A phenylalanine on one of the target's helices sits at the center of this site, with a tyrosine on a neighboring strand and several arginines around it. The target is a CUB domain-containing protein from Streptomyces, possibly just one domain of it, and the binder is a 74-residue helical minibinder.

Target sequence: MTATAAKTTAVKCKGGCGRTLTSAKSIALGYGPTCARKAGITPAPKKPAPTYRMWKERCGWCVQTEDGRGYYGLAYVSALAFADRFERQGLRRAVGLAT

Starting binder: SFRAWVEEKAKNPEIRRKGEEAVERYLDKVHSEDDAMDAHDEIEKELKAQGESEEIAEGVAGYASLRLEERLES

In silico complex, binder last:
Amino acid sequence: MTATAAKTTAVKCKGGCGRTLTSAKSIALGYGPTCARKAGITPAPKKPAPTYRMWKERCGWCVQTEDGRGYYGLAYVSALAFADRFERQGLRRAVGLAT
Amino acid sequence: SFRAWVEEKAKNPEIRRKGEEAVERYLDKVHSEDDAMDAHDEIEKELKAQGESEEIAEGVAGYASLRLEERLES
């Protein structure tokens, strides 16, 4: 059980507190916010806002959050509705070409 | 917008009727916005698998998910 699945991974804080990191922000940094501050580790100055992406495949339109929730093969208007819901949740659309 | 699109589709009585049936099926399963999105996806794919037109499948799914989300806020 040492391998990690995307958004269900339990990651230990590197600061030595032994705390399990559960938020995507803490997991990406590798430290809890308190330990990062004490160690003088500055989080990325403009930590990435949580994002989702939307793209077209042969099966239809797809949307996926960076933490791994995805819906695939949607009609365009349905994918737009999901994107709108994600944006109301505070996510921003990634503009990359990543798949 | 999605809400305006749903309102336009809801002028079709078949979409409204099937949408209400779908809402009833999901009332006790949808407790969050994420559940409503899952229901939307399931309804759309189920109807397409049953041979419904894309317009009907998409409209029913959108209608039902919007109604389910509204109940979460009440």

All structures here, and all verdicts on whether binding rises, falls or holds, come from computation rather than measurement. Substitutions are always in the binder, and each candidate is built on the best design so far.

## Candidate 1: E69Q

E69, on binder helix 4, forms salt bridges with target R85 and R88. Versus the starting design, E69Q is predicted to bind worse and is dropped. The variant has no reliable docked structure, but glutamine is about the size of glutamate, so the missing charge is the likely cause.

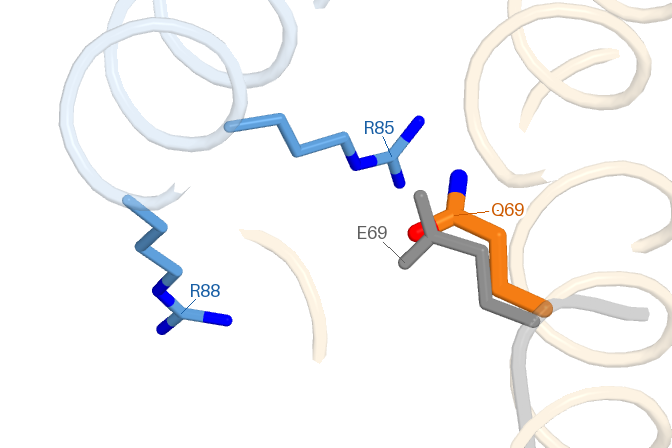
E69Q with target R85 and R88, showing the old side chain in gray, the new one in orange and target residues in blue. In every panel, a dashed line is a polar contact in that particular model; the text counts only contacts that most of the models share.

## Candidate 2: K45Q/E54A

K45, on helix 3, grazes target Y72, while E54, on helix 4, has no lasting target contact. Taken as a pair, the substitutions appear to favor binding in the model, and both are carried forward.

Q45 still only grazes Y72. Elsewhere, binder W5 picks up target A75, and binder S65 loses its hydrogen bond to target R85. These shifts don't explain the gain, and neither substitution can be credited alone.

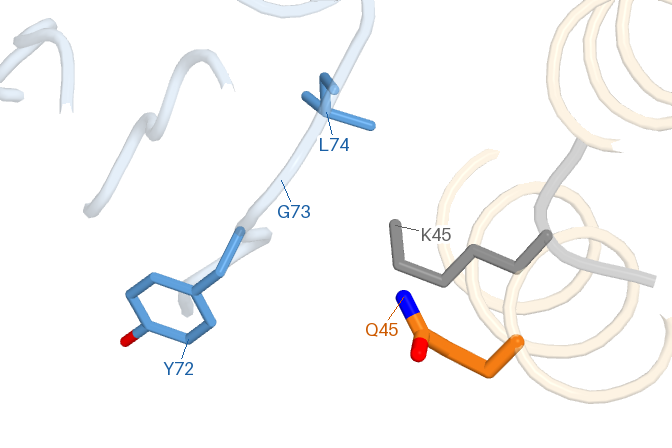
K45Q beside target Y72, G73 and L74.

## Candidate 3: E58A

E58, on helix 4, rests against target A75. The predicted outcome of E58A is a gain in binding, so it is kept.

A58 only brushes target A75, V77 and S78, but helix 3 engages more closely. Binder H40 packs and hydrogen-bonds with S78, and binder E44 hydrogen-bonds to the A75 backbone, although binder F2 and W5 give up some packing. Removing a charge from beside a nonpolar patch probably lets the helix settle.

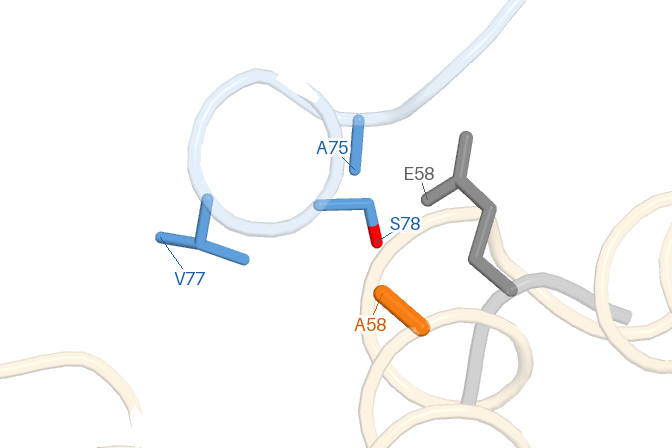
E58A with target A75, V77 and S78.

## Candidate 4: K9Q

K9 sits on helix 1 with no stable target contact. The K9Q variant's computed binding is on par with that of the best design so far, which stays. Glutamine doesn't engage the target either.

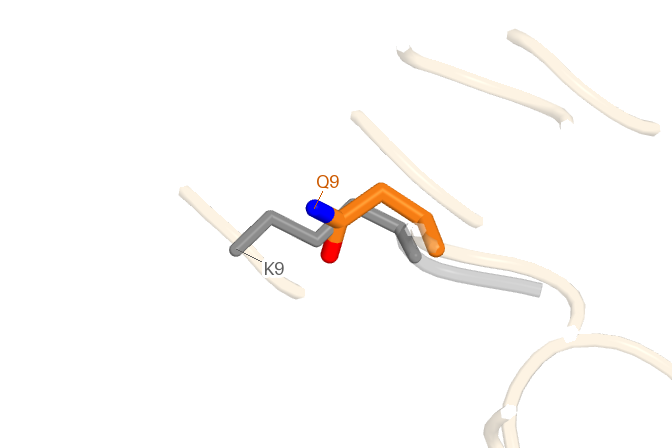
K9Q, with no target residue close enough to draw.

## Candidate 5: D38S/E44D

On helix 3, D38 forms a salt bridge with target R69 and a hydrogen bond with target Y71. E44 lies against target L74 and hydrogen-bonds to target S78 and the A75 backbone. Versus the best design so far, D38S/E44D is predicted to bind far worse.

The new serine merely skims Y71, and the aspartate skims target G73. Binder D34 and H40 also lose contacts. Both replacements seem too short for the old partners, and the serine lacks the charge too, but their effects can't be separated.

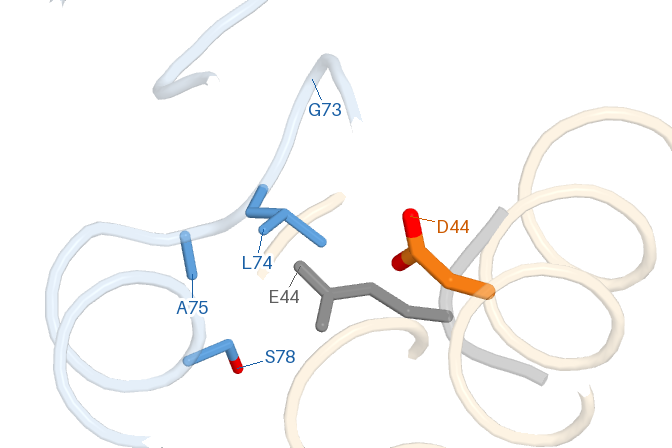
E44D with target G73, L74, A75 and S78.

## Candidate 6: E55S

E55, on helix 4, has no persistent partner on the target. Taken on its own, E55S appears binding-neutral in the model and isn't adopted. The serine finds no partner either.

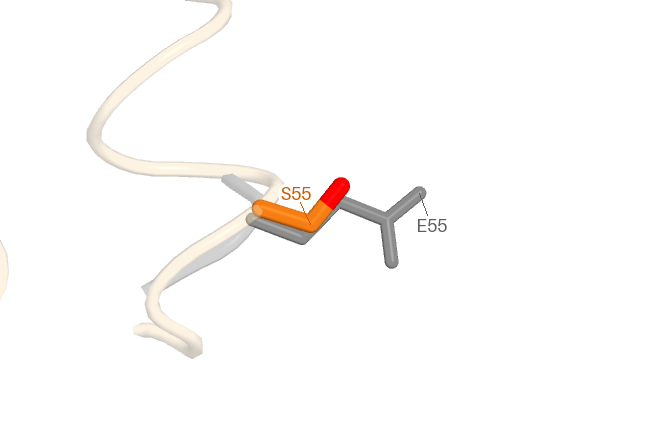
E55S, with no target residue within drawing range.

## Candidate 7: E70D

E70 follows the arginine-binding E69 on helix 4 but makes no steady contact itself. The computed outcome of E70D is no real change in binding, so E70 stays. Shortening a side chain probably costs little when it has nothing to reach.

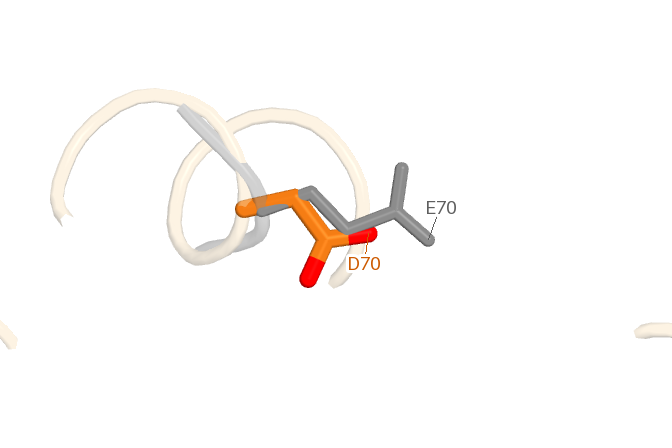
E70D, with no target residue near enough to show.

## Candidate 8: D41Q/E44R

D41, on helix 3, lies against target Y71 and F82, and E44 holds target L74, A75 and S78. The D41Q/E44R variant's predicted binding is much weaker than that of the best design so far.

Q41 keeps Y71, loses F82 and hydrogen-bonds to the target's Y72 backbone. R44 turns to the backbone of target Y72 and G73, while binder D34, H40 and Q45 each lose a contact. The new hydrogen bonds apparently don't make up for the ones displaced, though either substitution could be responsible.

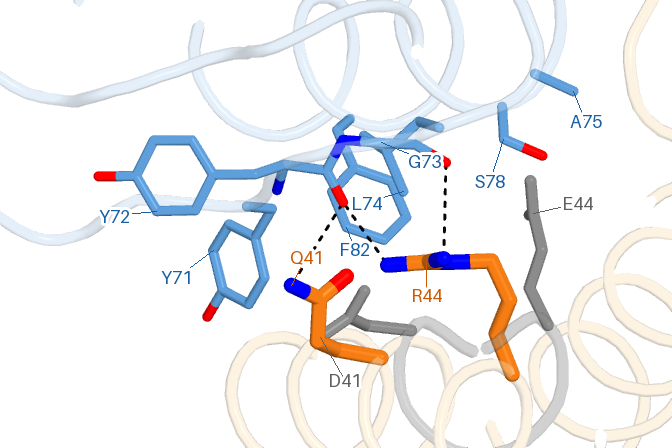
D41Q/E44R with target Y71 through A75, S78 and F82.

## Candidate 9: K29R

K29, on helix 2, doesn't engage the target. Versus the best design so far, K29R is expected to bind about equally well and is left out. Arginine preserves the charge and likewise stays off the interface.

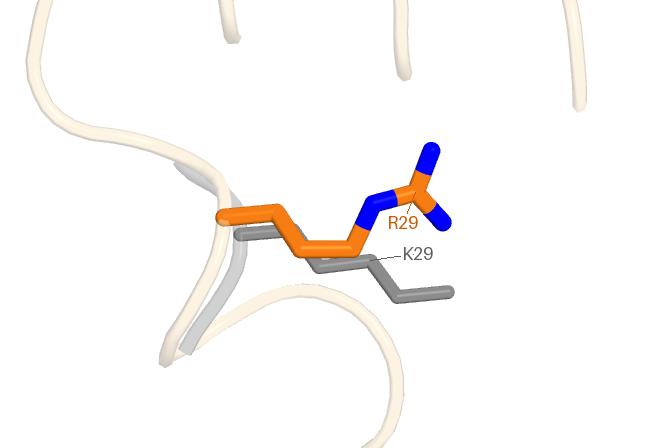
K29R, with no target residue close enough to appear.

## Candidate 10: H40Y

H40, on helix 3, nestles against target S78 and F82 and hydrogen-bonds to S78. Taken on its own, H40Y appears to disfavor binding strongly in the model. No trustworthy pose emerges, so the new contacts are unknown. Tyrosine is plausibly too long for the space and cannot reproduce histidine's hydrogen-bond geometry.

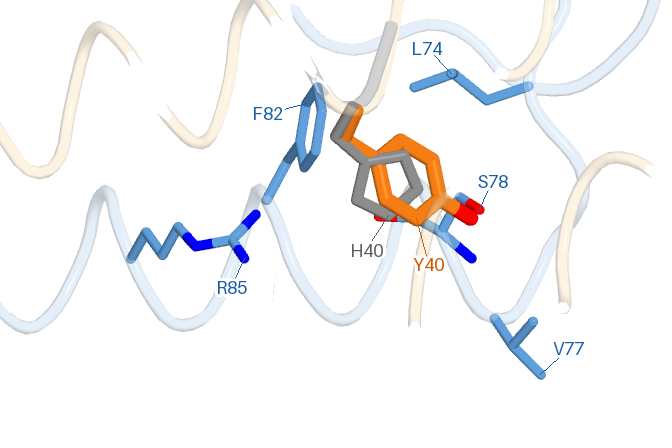
H40Y laid onto the earlier design's pose, with target L74, V77, S78, F82 and R85.

## Candidate 11: D34E/E44F

D34, on helix 3, holds target R69 through packing, a salt bridge and a backbone hydrogen bond, and also hydrogen-bonds to target Q89. E44 again starts against target L74, A75 and S78. The predicted outcome of D34E/E44F is a large loss of binding.

E34 keeps the salt bridge and packing but loses the hydrogen bonds. F44 covers L74 and A75 but has no polar group to offer, and binder Q45 lets go of the target's G73 backbone. Lost hydrogen bonding at either position could account for the drop.

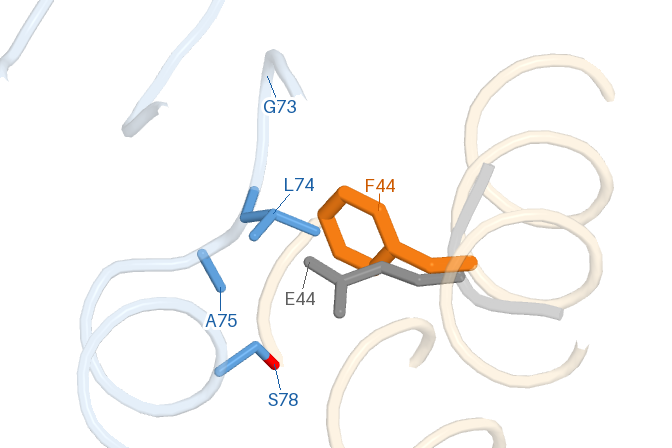
E44F with target G73, L74, A75 and S78.

## Candidate 12: M37W

M37, on helix 3, fits among target Y71, F82, R85 and F86. The M37W variant's modelled binding is weaker than that of the best design so far.

Tryptophan keeps F82 and R85 and reaches target A81, but loses Y71 and F86. Binder D34 also loses its backbone hydrogen bond to target R69. Flexible methionine probably follows this aromatic hollow better than a broad, rigid ring can.

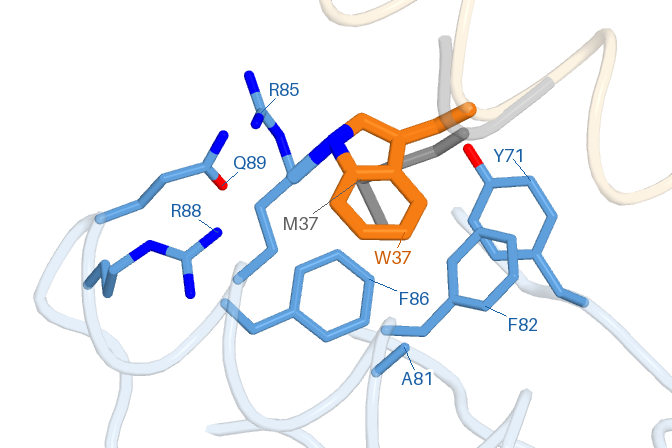
M37W with target Y71, A81, F82, R85 and F86.

## Candidate 13: D41A/A58D

D41 contacts target Y71 and F82, while A58 lightly touches target A75, V77 and S78. Versus the best design so far, D41A/A58D is predicted to bind much worse.

A41 retains only Y71, and D58 presses against A75. Binder H40 loses S78 and binder E44 loses the A75 backbone, undoing what E58A brought. That makes the acid at 58 a suspect, although D41A may contribute.

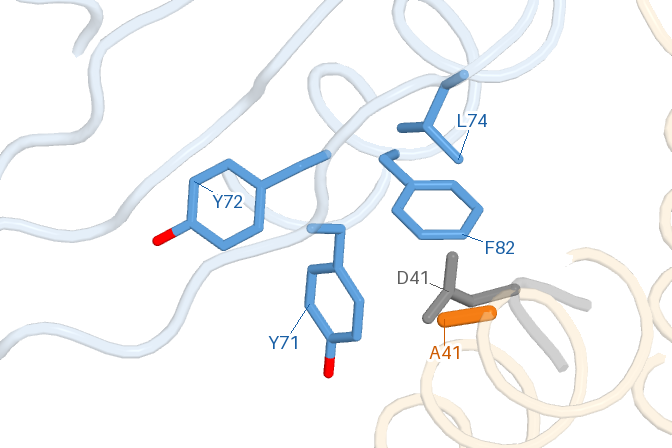
D41A with target Y71, Y72, L74 and F82.

## Candidate 14: E44H

E44 spans target L74, the A75 backbone and the S78 side chain. Taken on its own, E44H appears to disfavor binding sharply in the model.

Histidine makes only glancing contact with target G73. Binder Q45 and K48 lose their hydrogen bonds to the target backbone around Y72 and G73, and a new salt bridge from binder E33 to target R85 doesn't compensate. This substitution isolates position 44, and it suggests that glutamate's reach and carboxylate also hold its neighbors in place. That fits the results with aspartate, arginine and phenylalanine.

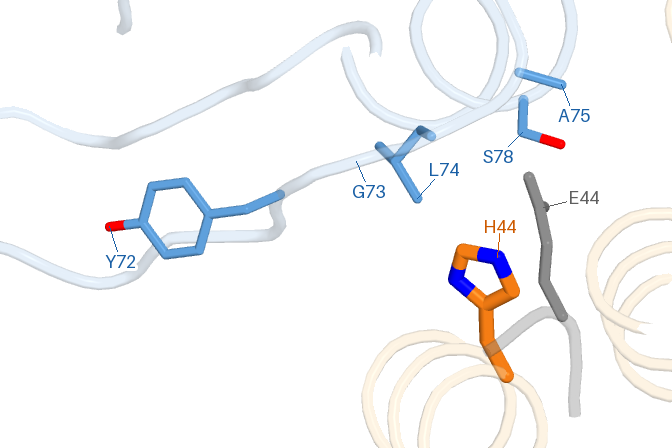
E44H with target Y72 through A75 and S78.

## Candidate 15: E33L

E33, on helix 3, just reaches target R88 and Q89. The computed outcome of E33L is a gain in binding, and it is carried forward.

Leucine lies against target R85 and Q89, and binder E69 gains a salt bridge to R88. Arginine and glutamine have nonpolar stems, which leucine probably covers better than a loosely engaged acid does.

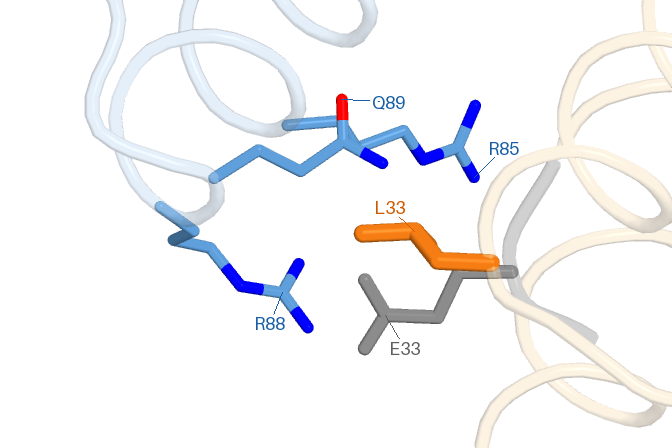
E33L with target R85, R88 and Q89.

## Candidate 16: F2Y/A58E

F2, on helix 1, covers target V77 and A81, and A58 brushes target A75, V77 and S78. The F2Y/A58E variant's predicted binding is far weaker than that of the best design so far.

Y2 keeps the same partners, E58 returns to A75, and binder K48 loses the target's G73 backbone, despite some added packing from binder D38 and D41. An acid at 58 again accompanies the poorer prediction, but the tyrosine hydroxyl could also be unwelcome on a nonpolar patch.

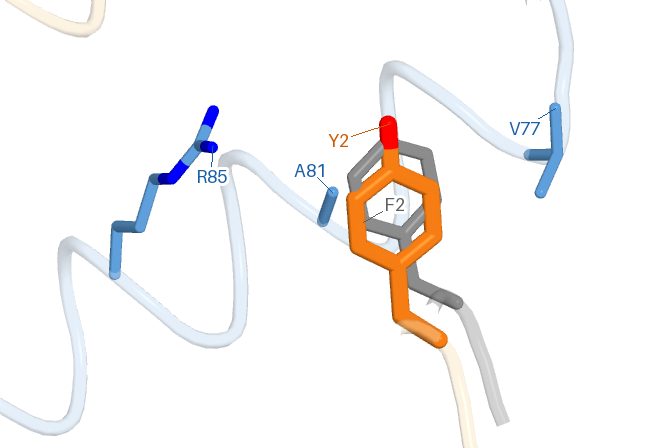
F2Y with target V77, A81 and R85.

## What the target wants

The best design overall is candidate 15, carrying E33L/K45Q/E54A/E58A. It is predicted to bind far better than the start, with a confidently modelled interface.

Final binder: SFRAWVEEKAKNPEIRRKGEEAVERYLDKVHSLDDAMDAHDEIEQELKAQGESAEIAAGVAGYASLRLEERLES

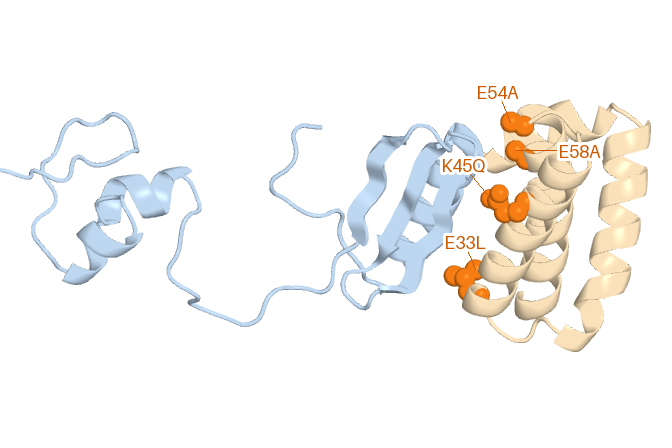
The final complex, with the target in pale blue, the binder in pale orange and the changed side chains as orange spheres.

The predictions favor an interface carried mainly by binder helix 3. It needs a flexible hydrophobe at 37 against target F82, R85 and F86, histidine at 40 against S78 and F82, and glutamate at 44 for S78 and the A75 backbone. Binder Q45 and K48 hydrogen-bond along the adjoining target backbone. Aspartates at 34, 38 and 41 serve target R69 and Y71, though they were changed only in pairs with other substitutions.

At the edges, the predictions favor an acid at binder 69 for target R85 and R88, leucine at 33 along R85 and Q89, and a small, neutral residue at 58. Binder F2 and W5 cover the nonpolar patch around target V77, while the substitutions at 9, 29, 55 and 70 make little predicted difference. The things to avoid are larger rings at 37 or 40, replacing the glutamate at 44, neutralizing 69, and placing an acid at 58 beside target A75.